Rebuilding the binding face of a nanobody against the mitochondrial ribosomal protein mL67

The most distinctive residue of this site is a lone glutamate, set in a helix face otherwise rich in leucine, methionine and phenylalanine. It belongs to mL67, a protein of the large ribosomal subunit, here from the fungus Umbelopsis. The binder is a nanobody, a single antibody domain that grips through three loops, CDR1 to CDR3. Everything below, structures and gains or losses in binding alike, is a model's prediction and not a laboratory observation.

Target sequence: MSHSVHLFRHIQTSQVIVSLKKAMKPSQLNQLDAATQPVRLRKDLWRPMVSINGFKDQETAQAVTDALLQRSELRQLETMFSDEHLKLAKRYRGPIEQDIVEKSLVSLREALETIVPRRHTEDSPKLTALWEQQKFADLAGAGEENKWPEFVEHGQLVLKRNRFVKEA
Starting nanobody: QVQLQESGGGLVQPGGSLRLSCAASGSIFNIKFLGWYRQAPGKQREQVATISRRGLSMYADSVKGRFTISRDNAKNTVYLQMNSLKPEDTAVYYCNANYISSDLYTATSWGQGTQVTVSS

Predicted structure:
Amino acid sequence: MSHSVHLFRHIQTSQVIVSLKKAMKPSQLNQLDAATQPVRLRKDLWRPMVSINGFKDQETAQAVTDALLQRSELRQLETMFSDEHLKLAKRYRGPIEQDIVEKSLVSLREALETIVPRRHTEDSPKLTALWEQQKFADLAGAGEENKWPEFVEHGQLVLKRNRFVKEA
Amino acid sequence: QVQLQESGGGLVQPGGSLRLSCAASGSIFNIKFLGWYRQAPGKQREQVATISRRGLSMYADSVKGRFTISRDNAKNTVYLQMNSLKPEDTAVYYCNANYISSDLYTATSWGQGTQVTVSS
């Protein structure tokens, strides 16, 4: 059985949530840079952005997920110590919020580069990254120095009304 | 509805040490960040140190190398070991928690503060 990691993006804030399943849960909001206000999960505001399929086992998919969560916690911690970011008026935060998507995708690429070669064998299938839009792959993989690993094949995520297709 | 209770403040001479503790209680799903802030008279409250659930920590530049933050997740308690104290460390120190409530909302709580005075 193939194991997967899914990244969801918020269509207004560009925040990212990581999930081992195609469905989001309210508890996953705790991954976000915390707002002081309660936030319920509005599934209509989130889109699948990329699915990484073909992990050898659940432990490898979990290790990638944990690496992304650790890097997210570090970014949140760094933001808490950066008064300059918090002093910006909300109207000037747009470019920083878009960096959340890019930073998460860079973290994903780096986590795959670090973890997968140590856990997969030459006999393991290549990973497949299925993208909602190709432009997201380009954010983290454009240019000579920022290429996705060769063991990742890229494709198009097939969605219905911006959601994963239910299995028949 | 997280309640925070600080302890360990007091009067100490320059170069001395203190250890602050803060216990969190209430309806908690999990605490993402625990931290310490301080406010000296006539000054703005400033962040001193913060630690994540996974043990990642950051410090204000003014305390790096002298202060150490740690947490005990089983007890929902955060500690601040303060060494090589200076008069400019004199302030009310506040415990802070960023947490997920049992209703799965993010929230923030503050303690009432504990006085630290560094004086000859």
């Amino acid at each position: 059985m193939s194991h997967s990691v899914h990244l969801f993006r918020h269509i207004q804030t560009s925040q990212v949530i990581v999930s081992l399943k195609k469905a989001m849960k309210p508890s996953q909001l705790n991954q976000l840079d915390a707002a002081t206000q309660p936030v319920r999960l509005r599934k209509d505001l989130w889109r699948p952005m990329v699915s990484i399929n073909g992990f050898k086992d659940q432990e490898t998919a979990q290790a990638v997920t944990d690496a992304l969560l650790q890097r997210s916690e570090l970014r949140q911690l760094e933001t808490m110590f950066s008064d300059e970011h918090l002093k910006l008026a909300k109207r000037y935060r747009g470019p920083i919020e878009q960096d959340i998507v890019e930073k998460s995708l860079v973290s994903l690429r780096e986590a795959l580069e670090t973890i997968v070669p140590r856990r997969h064998t030459e006999d393991s299938p290549k990973l497949t990254a299925l993208w909602e839009q190709q432009k997201f792959a380009d954010l983290a993989g454009a240019g000579e120095e920022n290429k996705w690993p060769e063991f990742v094949e890229h494709g198009q995520l097939v969605l219905k009304r911006n959601r994963f297709v239910k299995e028949a | 509805q997280v309640q925070l209770q600080e302890s360990g403040g007091g009067l100490v001479q320059p170069g001395g040490s203190l250890r602050l503790s803060c216990a969190a209680s209430g309806s908690i799903f999990n605490i993402k960040f625990l931290g310490w802030y301080r406010q000296a008279p006539g000054k703005q409250r400033e962040q001193v140190a913060t630690i994540s659930r996974r043990g990642l920590s950051m410090y204000a530049d003014s305390v790096k190398g002298r202060f150490t933050i740690s947490r005990d997740n089983a007890k929902n308690t955060v500690y601040l070991q303060m060494n090589s104290l200076k008069p400019e460390d004199t302030a009310v120190y506040y415990c802070n928690a960023n947490y997920i409530s049992s209703d799965l909302y993010t929230a923030t709580s503050w303690g009432q503060g504990t006085q630290v005075t560094v004086s000859s």

Residues are counted sequentially along each chain. The glutamate is the target's E73. Around it lie Q70, L74, L77, E78, M80 and F81, and beside this helix runs a second strip, from P26 to V39. In the starting model, binder R54 forms a salt bridge with E73 and S52 hydrogen-bonds to it. Binder F33, Q47, T50, L56 and M58 cover the greasy surface nearby. On the second strip, the side chain of binder K32 hydrogen-bonds to the backbone of target N30 and L32, and I100 rests against N30.

1. The first step is a single edit in CDR2, M58W. In the starting design M58 lies against target L77, E78 and F81, a flexible side chain on a largely hydrophobic patch. The edit seems to diminish predicted affinity, and by a wide margin, so the starting sequence remains the working design. The model finds no placement for the variant that it trusts, so new contacts cannot be read. Tryptophan is hydrophobic too, but much bulkier, and the patch may lack room for it.

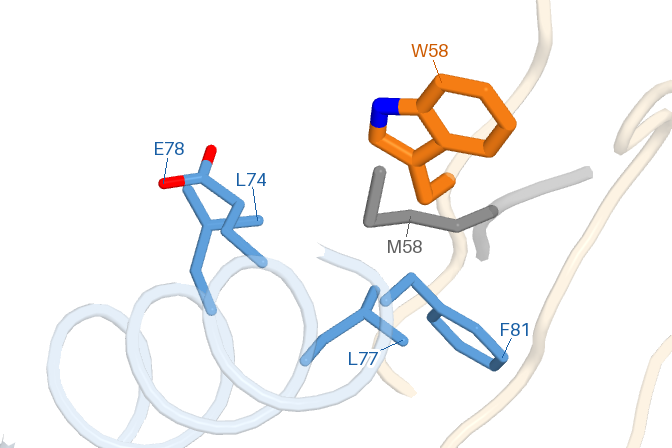
Close-up of M58W, with the old side chain in gray, the new one in orange and target residues L74, L77, E78 and F81 in blue. Throughout, dashed lines are the polar contacts of just the one model drawn; the text counts only contacts that most of the models share.

2. The next edit, T106Q, falls in CDR3. T106 makes only slight contact with target A35 and Q37. Of the two, the better predicted binder is the variant, and Q106 enters the working design. Its side chain now hydrogen-bonds to the backbone of target L32 and to Q37, and it lies against A34 and Q37. Nearby, binder L104 gains contact with target S27. Glutamine is longer than threonine and carries an amide, which probably lets it reach polar partners that threonine misses.

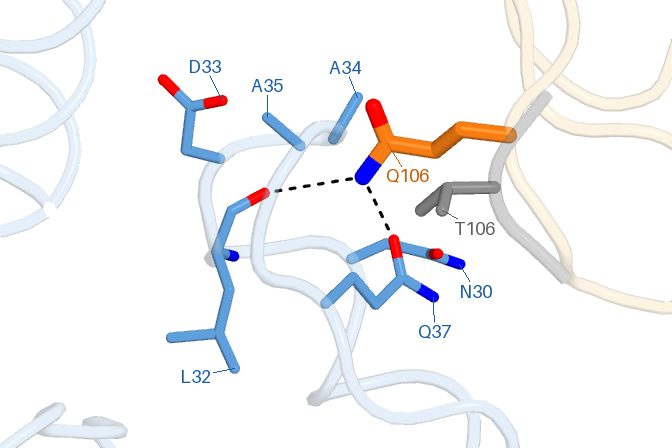
Close-up of T106Q, with target residues N30, L32, D33, A34, A35 and Q37.

3. Four edits arrive together: F33V in CDR1, L56F and Y59N in CDR2, and N98V in CDR3. F33 covers target Q76 and L77, L56 sits over Q70, E73 and L74, Y59 grazes F81, and N98 has no steady partner. The binder with these edits is predicted to underperform the working design badly, and all four are dropped. No reliable pose emerges. Valine offers less surface than phenylalanine at position 33, which may contribute, but the step cannot apportion the loss.

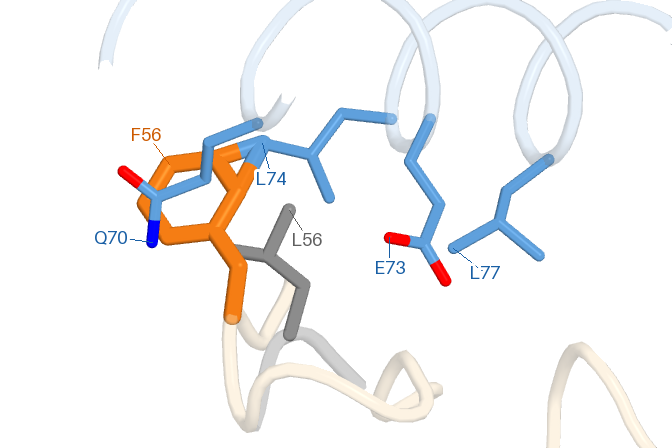
Close-up of L56F, with target residues Q70, E73, L74 and L77.

4. L104Y is tried alone in CDR3, where L104 touches target S27. The edit seems to diminish affinity in the model, a plain loss, and L104 is kept. The whole pose shifts: Y104 only brushes target V39, while Q106 loses both its hydrogen bonds, to the L32 backbone and to Q37, and its packing against Q37. The larger, more polar ring is apparently not accommodated beside S27 in this sequence, and the contacts lost at Q106 are a likely part of the cost.

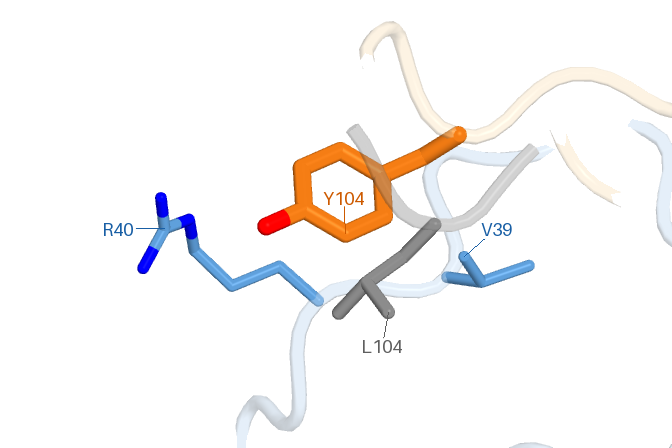
Close-up of L104Y, the old binder laid onto the new pose, with target residues V39 and R40.

5. This step combines T50G, S52Q and L56K in CDR2 with Q106R in CDR3. T50 packs against target L77 and F81, S52 hydrogen-bonds to E73, L56 covers Q70, E73 and L74, and Q106 holds the L32 backbone, A34 and Q37. Of the two, the better predicted binder is the working design, by a large margin. The variant has no dependable pose. Glycine has no side chain with which to cover L77 and F81, one plausible weakness among four that remain entangled.

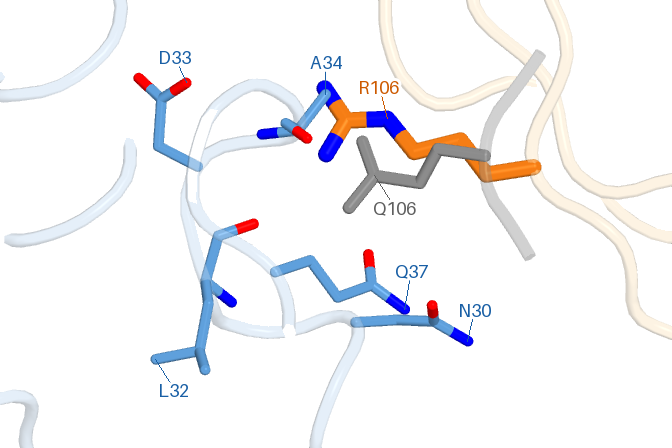
Close-up of Q106R, the variant laid onto the earlier design's pose, with target residues N30, L32, D33, A34 and Q37.

6. Four more edits follow: K32V in CDR1, S52A and Y59M in CDR2, and L104V in CDR3. The K32 side chain hydrogen-bonds to the backbone of target N30 and L32 and to Q76; S52 bonds to E73; Y59 grazes F81; L104 touches S27. The binder with this set is predicted to fall far behind the working design, which stands unchanged. Again the model commits to no pose. Neither valine nor alanine has a side chain that can hydrogen-bond, so the polar links of K32 and S52 could not be replaced, a probable but unisolated cause.

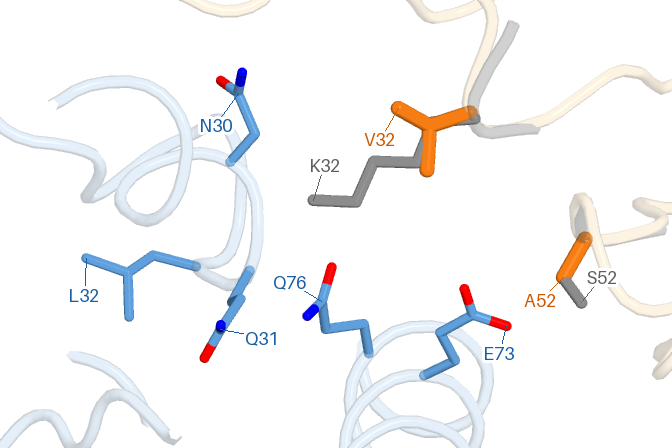
Close-up of K32V and S52A, the variant laid onto the earlier design's pose, with target residues N30, Q31, L32, E73 and Q76.

7. L56I tests a subtle change of shape in CDR2, where L56 lies over target Q70, E73 and L74. The edit seems to leave predicted affinity intact, and the working design keeps its leucine. I56 rests on Q70, L74 and L77, giving up E73 for another leucine. The two side chains are equal in size and hydrophobicity, which probably explains the even result.

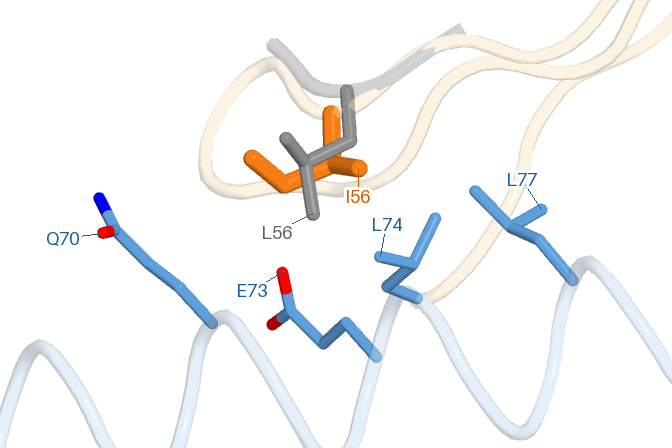
Close-up of L56I, with target residues Q70, E73, L74 and L77.

8. The next set is F33S, S52N, L56K and Q106E. The residues replaced are F33 on target Q76 and L77, S52 on E73, L56 on Q70, E73 and L74, and Q106 on the L32 backbone, A34 and Q37. Of the two, the working design is predicted to be much the better binder, and none of the edits is carried forward. The variant's pose cannot be trusted. Serine is small and polar where phenylalanine covered hydrophobic L77, so lost burial may matter here, though the other three edits could be equally costly.

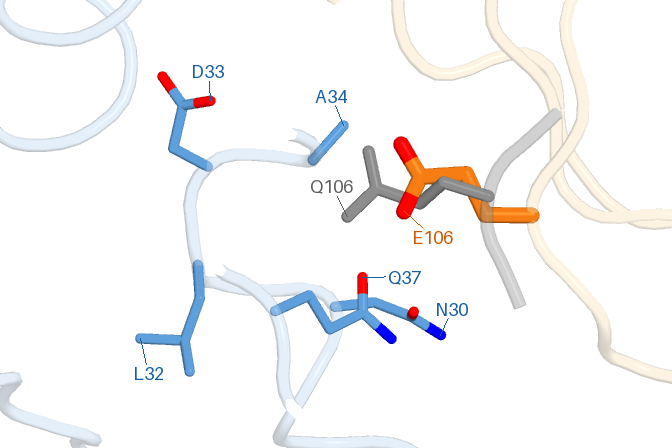
Close-up of Q106E, the variant laid onto the earlier design's pose, with target residues N30, L32, D33, A34 and Q37.

9. Y59L and L104I are paired. Y59 grazes target F81, and L104 touches S27. The binder with both edits underperforms the working design in the model, a plain loss, and both are set aside. L59 still only grazes F81, while I104 has no steady target contact. The missing S27 contact may account for some of the drop, but the contacts explain it only thinly, and the two edits are not separated.

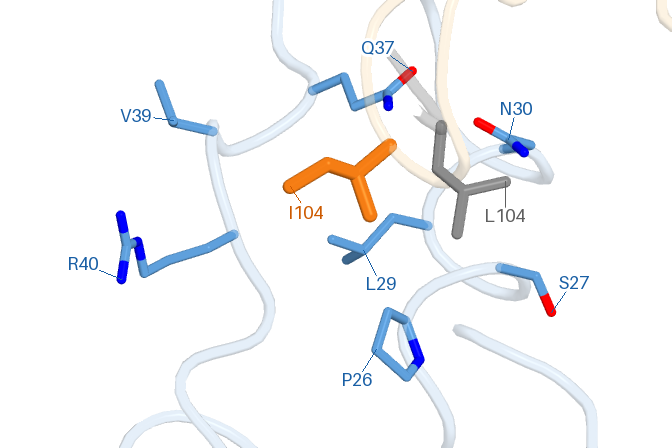
Close-up of L104I, with target residues P26, S27, L29, N30, Q37, V39 and R40.

10. S57T in CDR2 comes with Q106N in CDR3. S57 barely meets target L77, whereas Q106 bonds to the L32 backbone and Q37 and packs on A34 and Q37. Together the edits seem to diminish predicted affinity, again plainly, and the working design is retained. T57 touches L77 as lightly as before. N106 hydrogen-bonds to the backbone of A34 and packs there; K32 gains packing on target N30 and I100 on Q37, but L104 loses S27. Asparagine has glutamine's amide on a shorter side chain, so reduced reach is a reasonable suspicion.

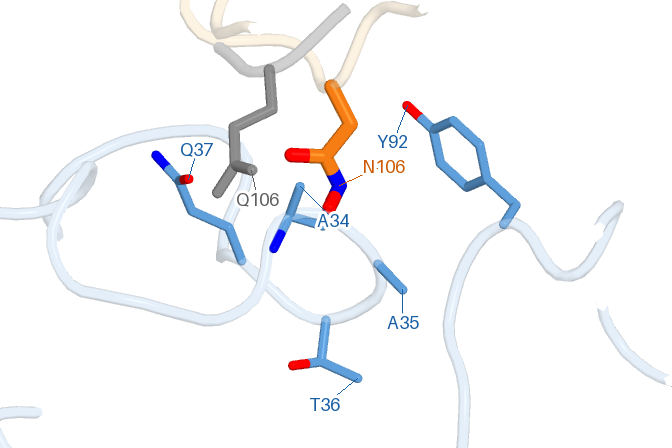
Close-up of Q106N, the old binder laid onto the new pose, with target residues A34, A35, T36, Q37 and Y92.

11. F29S and K32A in CDR1 join L104G and Q106D in CDR3. F29 has no steady contact; K32 bonds to the backbone of target N30 and L32 and to Q76; L104 touches S27; Q106 holds the L32 backbone, A34 and Q37. Of the two, the better predicted binder is the working design, by far. No firm pose is available for the variant. Alanine cannot supply the hydrogen bonds of the K32 side chain, which may be one cause among several.

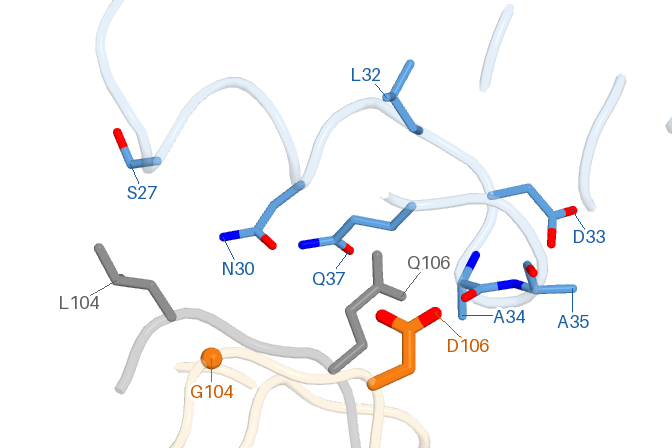
Close-up of Q106D and L104G, the variant laid onto the earlier design's pose, with target residues S27, N30, L32, D33, A34, A35 and Q37.

12. M58W returns, now with Q106S. M58 covers target L77, E78 and F81, and Q106 makes its usual contacts with the L32 backbone, A34 and Q37. The binder with these edits is predicted to be far weaker than the working design, which is unchanged. The pose is again unreliable. Since M58W alone already brought a large predicted loss, the bulk of tryptophan may suffice to explain this one; what serine contributes at 106 cannot be told.

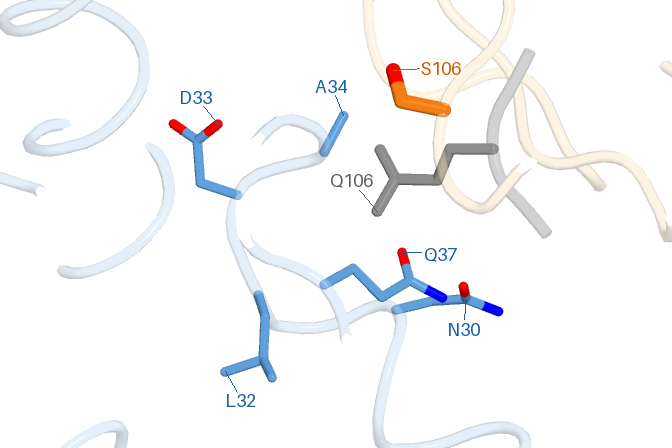
Close-up of Q106S, the variant laid onto the earlier design's pose, with target residues N30, L32, D33, A34 and Q37.

13. Four edits span all three loops: F29S, L56V, S57T and I100L. F29 has no steady contact, L56 covers target Q70, E73 and L74, S57 barely meets L77, and I100 rests on N30. Together they seem to enhance predicted affinity, a plain gain, and all four join the working design. V56 packs on Q70, L74 and L77, and L100 reaches S27 as well as N30; S29 and T57 change little. Yet L104 loses S27, and Q106 loses its bond to the L32 backbone and its packing on Q37. The hydrophobic character of 56 and 100 is preserved, but the contacts do not fully explain the gain, nor which edit earns it.

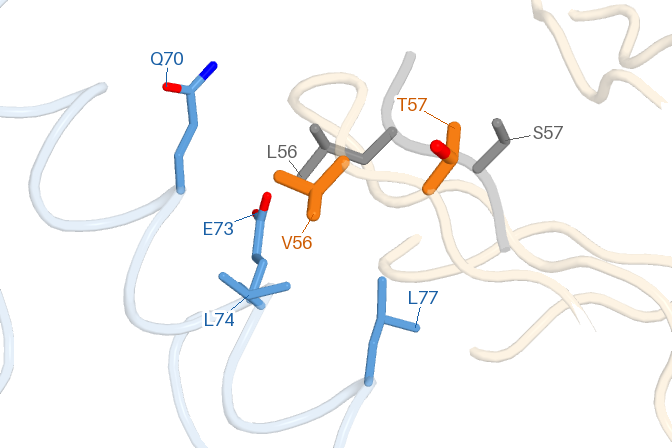
Close-up of L56V and S57T, with target residues Q70, E73, L74 and L77.

14. L104Y is tried again, this time with its neighbor edited too, Y105R. In the working design L104 now lies on target P26, and Y105 on V39. Of the two, the better predicted binder is the variant, and both edits are carried forward. Y104 packs on P26 and S27, while R105 only skims Q37 and V39. The broad tyrosine ring probably covers more of the P26 and S27 surface than leucine did. Whether the reversal since step 4 comes from R105 or from the edits of step 13 is unresolved.

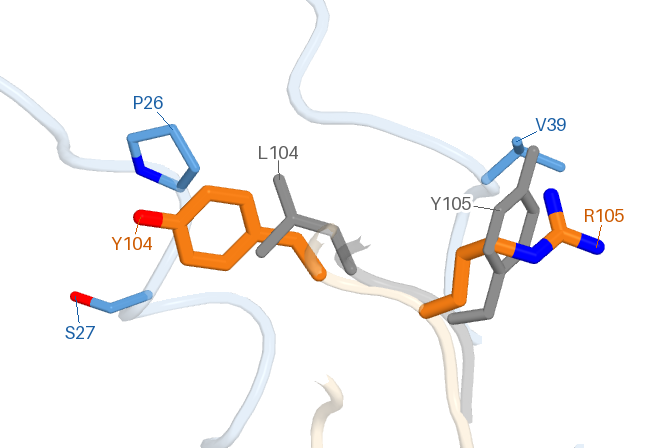
Close-up of L104Y and Y105R, with target residues P26, S27 and V39.

15. S52T adds a methyl group in CDR2, where S52 hydrogen-bonds to target E73 and packs against it. The binder with T52 is predicted to match the working design, which keeps its serine. T52 retains the bond and the packing and also touches L77. Threonine keeps the hydroxyl, which likely preserves the link to E73, while the extra contact brings no visible benefit.

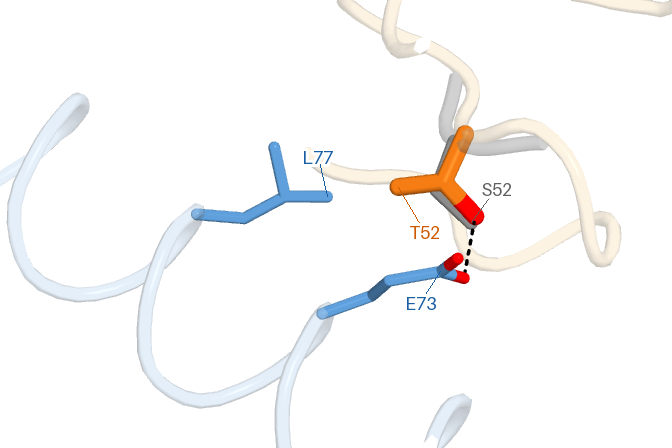
Close-up of S52T, with target residues E73 and L77.

16. S52H and M58G are tried together. S52 bonds to target E73, and M58 covers L77, E78 and F81. The pair seems to diminish predicted affinity severely, and neither edit is kept. No trustworthy pose results. Glycine leaves the hydrophobic patch without a side chain to cover it, a likely contributor, though the histidine's share is unknown.

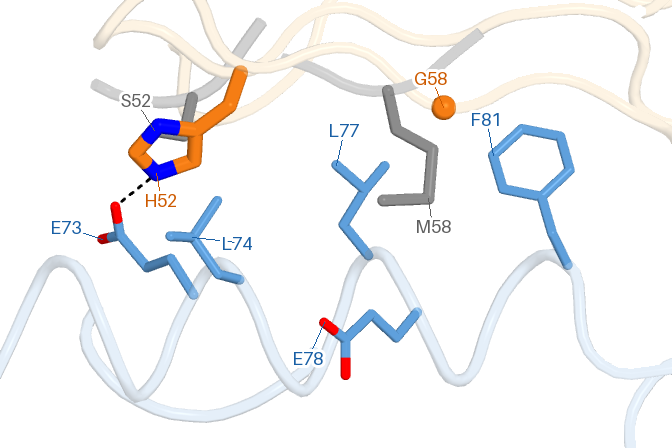
Close-up of M58G and S52H, with target residues E73, L74, L77, E78 and F81.

17. T57S reverses one edit from step 13, at a position that barely meets target L77. Of the two, neither is predicted to be the better binder, and T57 stays. S57 touches L77 just as lightly, though the backbone of R54 loses its hydrogen bond to E73. With so little contact at 57 itself, a small effect is unsurprising.

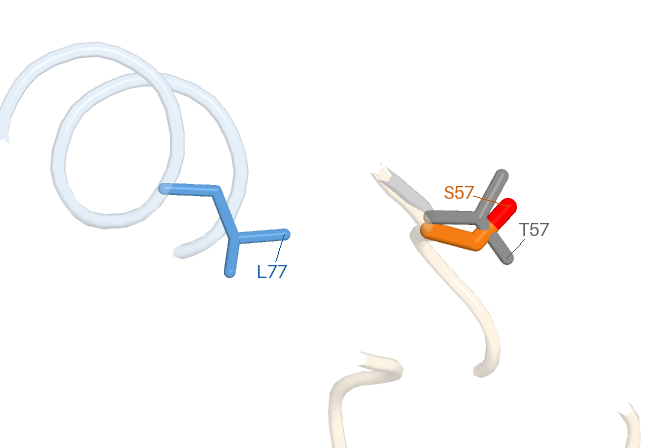
Close-up of T57S, with target residue L77.

The best design overall is therefore the one from step 14, which carries F29S, L56V, S57T, I100L, L104Y, Y105R and T106Q. It is predicted to bind far better than the starting nanobody.

Final nanobody: QVQLQESGGGLVQPGGSLRLSCAASGSISNIKFLGWYRQAPGKQREQVATISRRGVTMYADSVKGRFTISRDNAKNTVYLQMNSLKPEDTAVYYCNANYLSSDYRQATSWGQGTQVTVSS

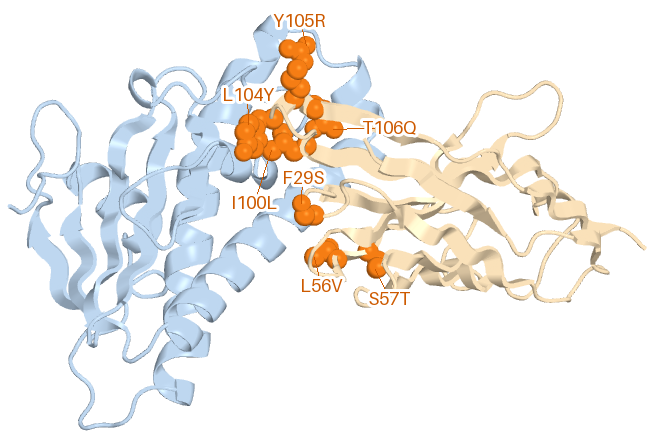
The whole final complex, target in pale blue and binder in pale orange, with the side chains that differ from the start as orange spheres.

What the predictions favor is a binder that answers both halves of the site. Toward E73, they favor R54 for its positive charge and a small hydroxyl side chain at 52, serine or threonine. Over the helix around L74, L77 and F81, they favor a compact aliphatic residue at 56, where leucine and isoleucine score alike and valine sits in a winning set, with F33, T50 and M58 left in place. Tryptophan at 58 is the clearest thing to avoid; lysine at 56 and glycine at 50 or 58 appear only in failing combinations, so they are suspects, not proven faults. Along the second strip, K32 supplies hydrogen bonds to the target's backbone, and leucine at 100 suits the surface by S27 and N30. Glutamine at 106 improves on threonine when tested alone, and every other replacement for it belongs to a losing set. Tyrosine at 104 depends on its surroundings: unfavorable alone in the earlier sequence, favorable beside R105 in the later one. Position 57 matters little.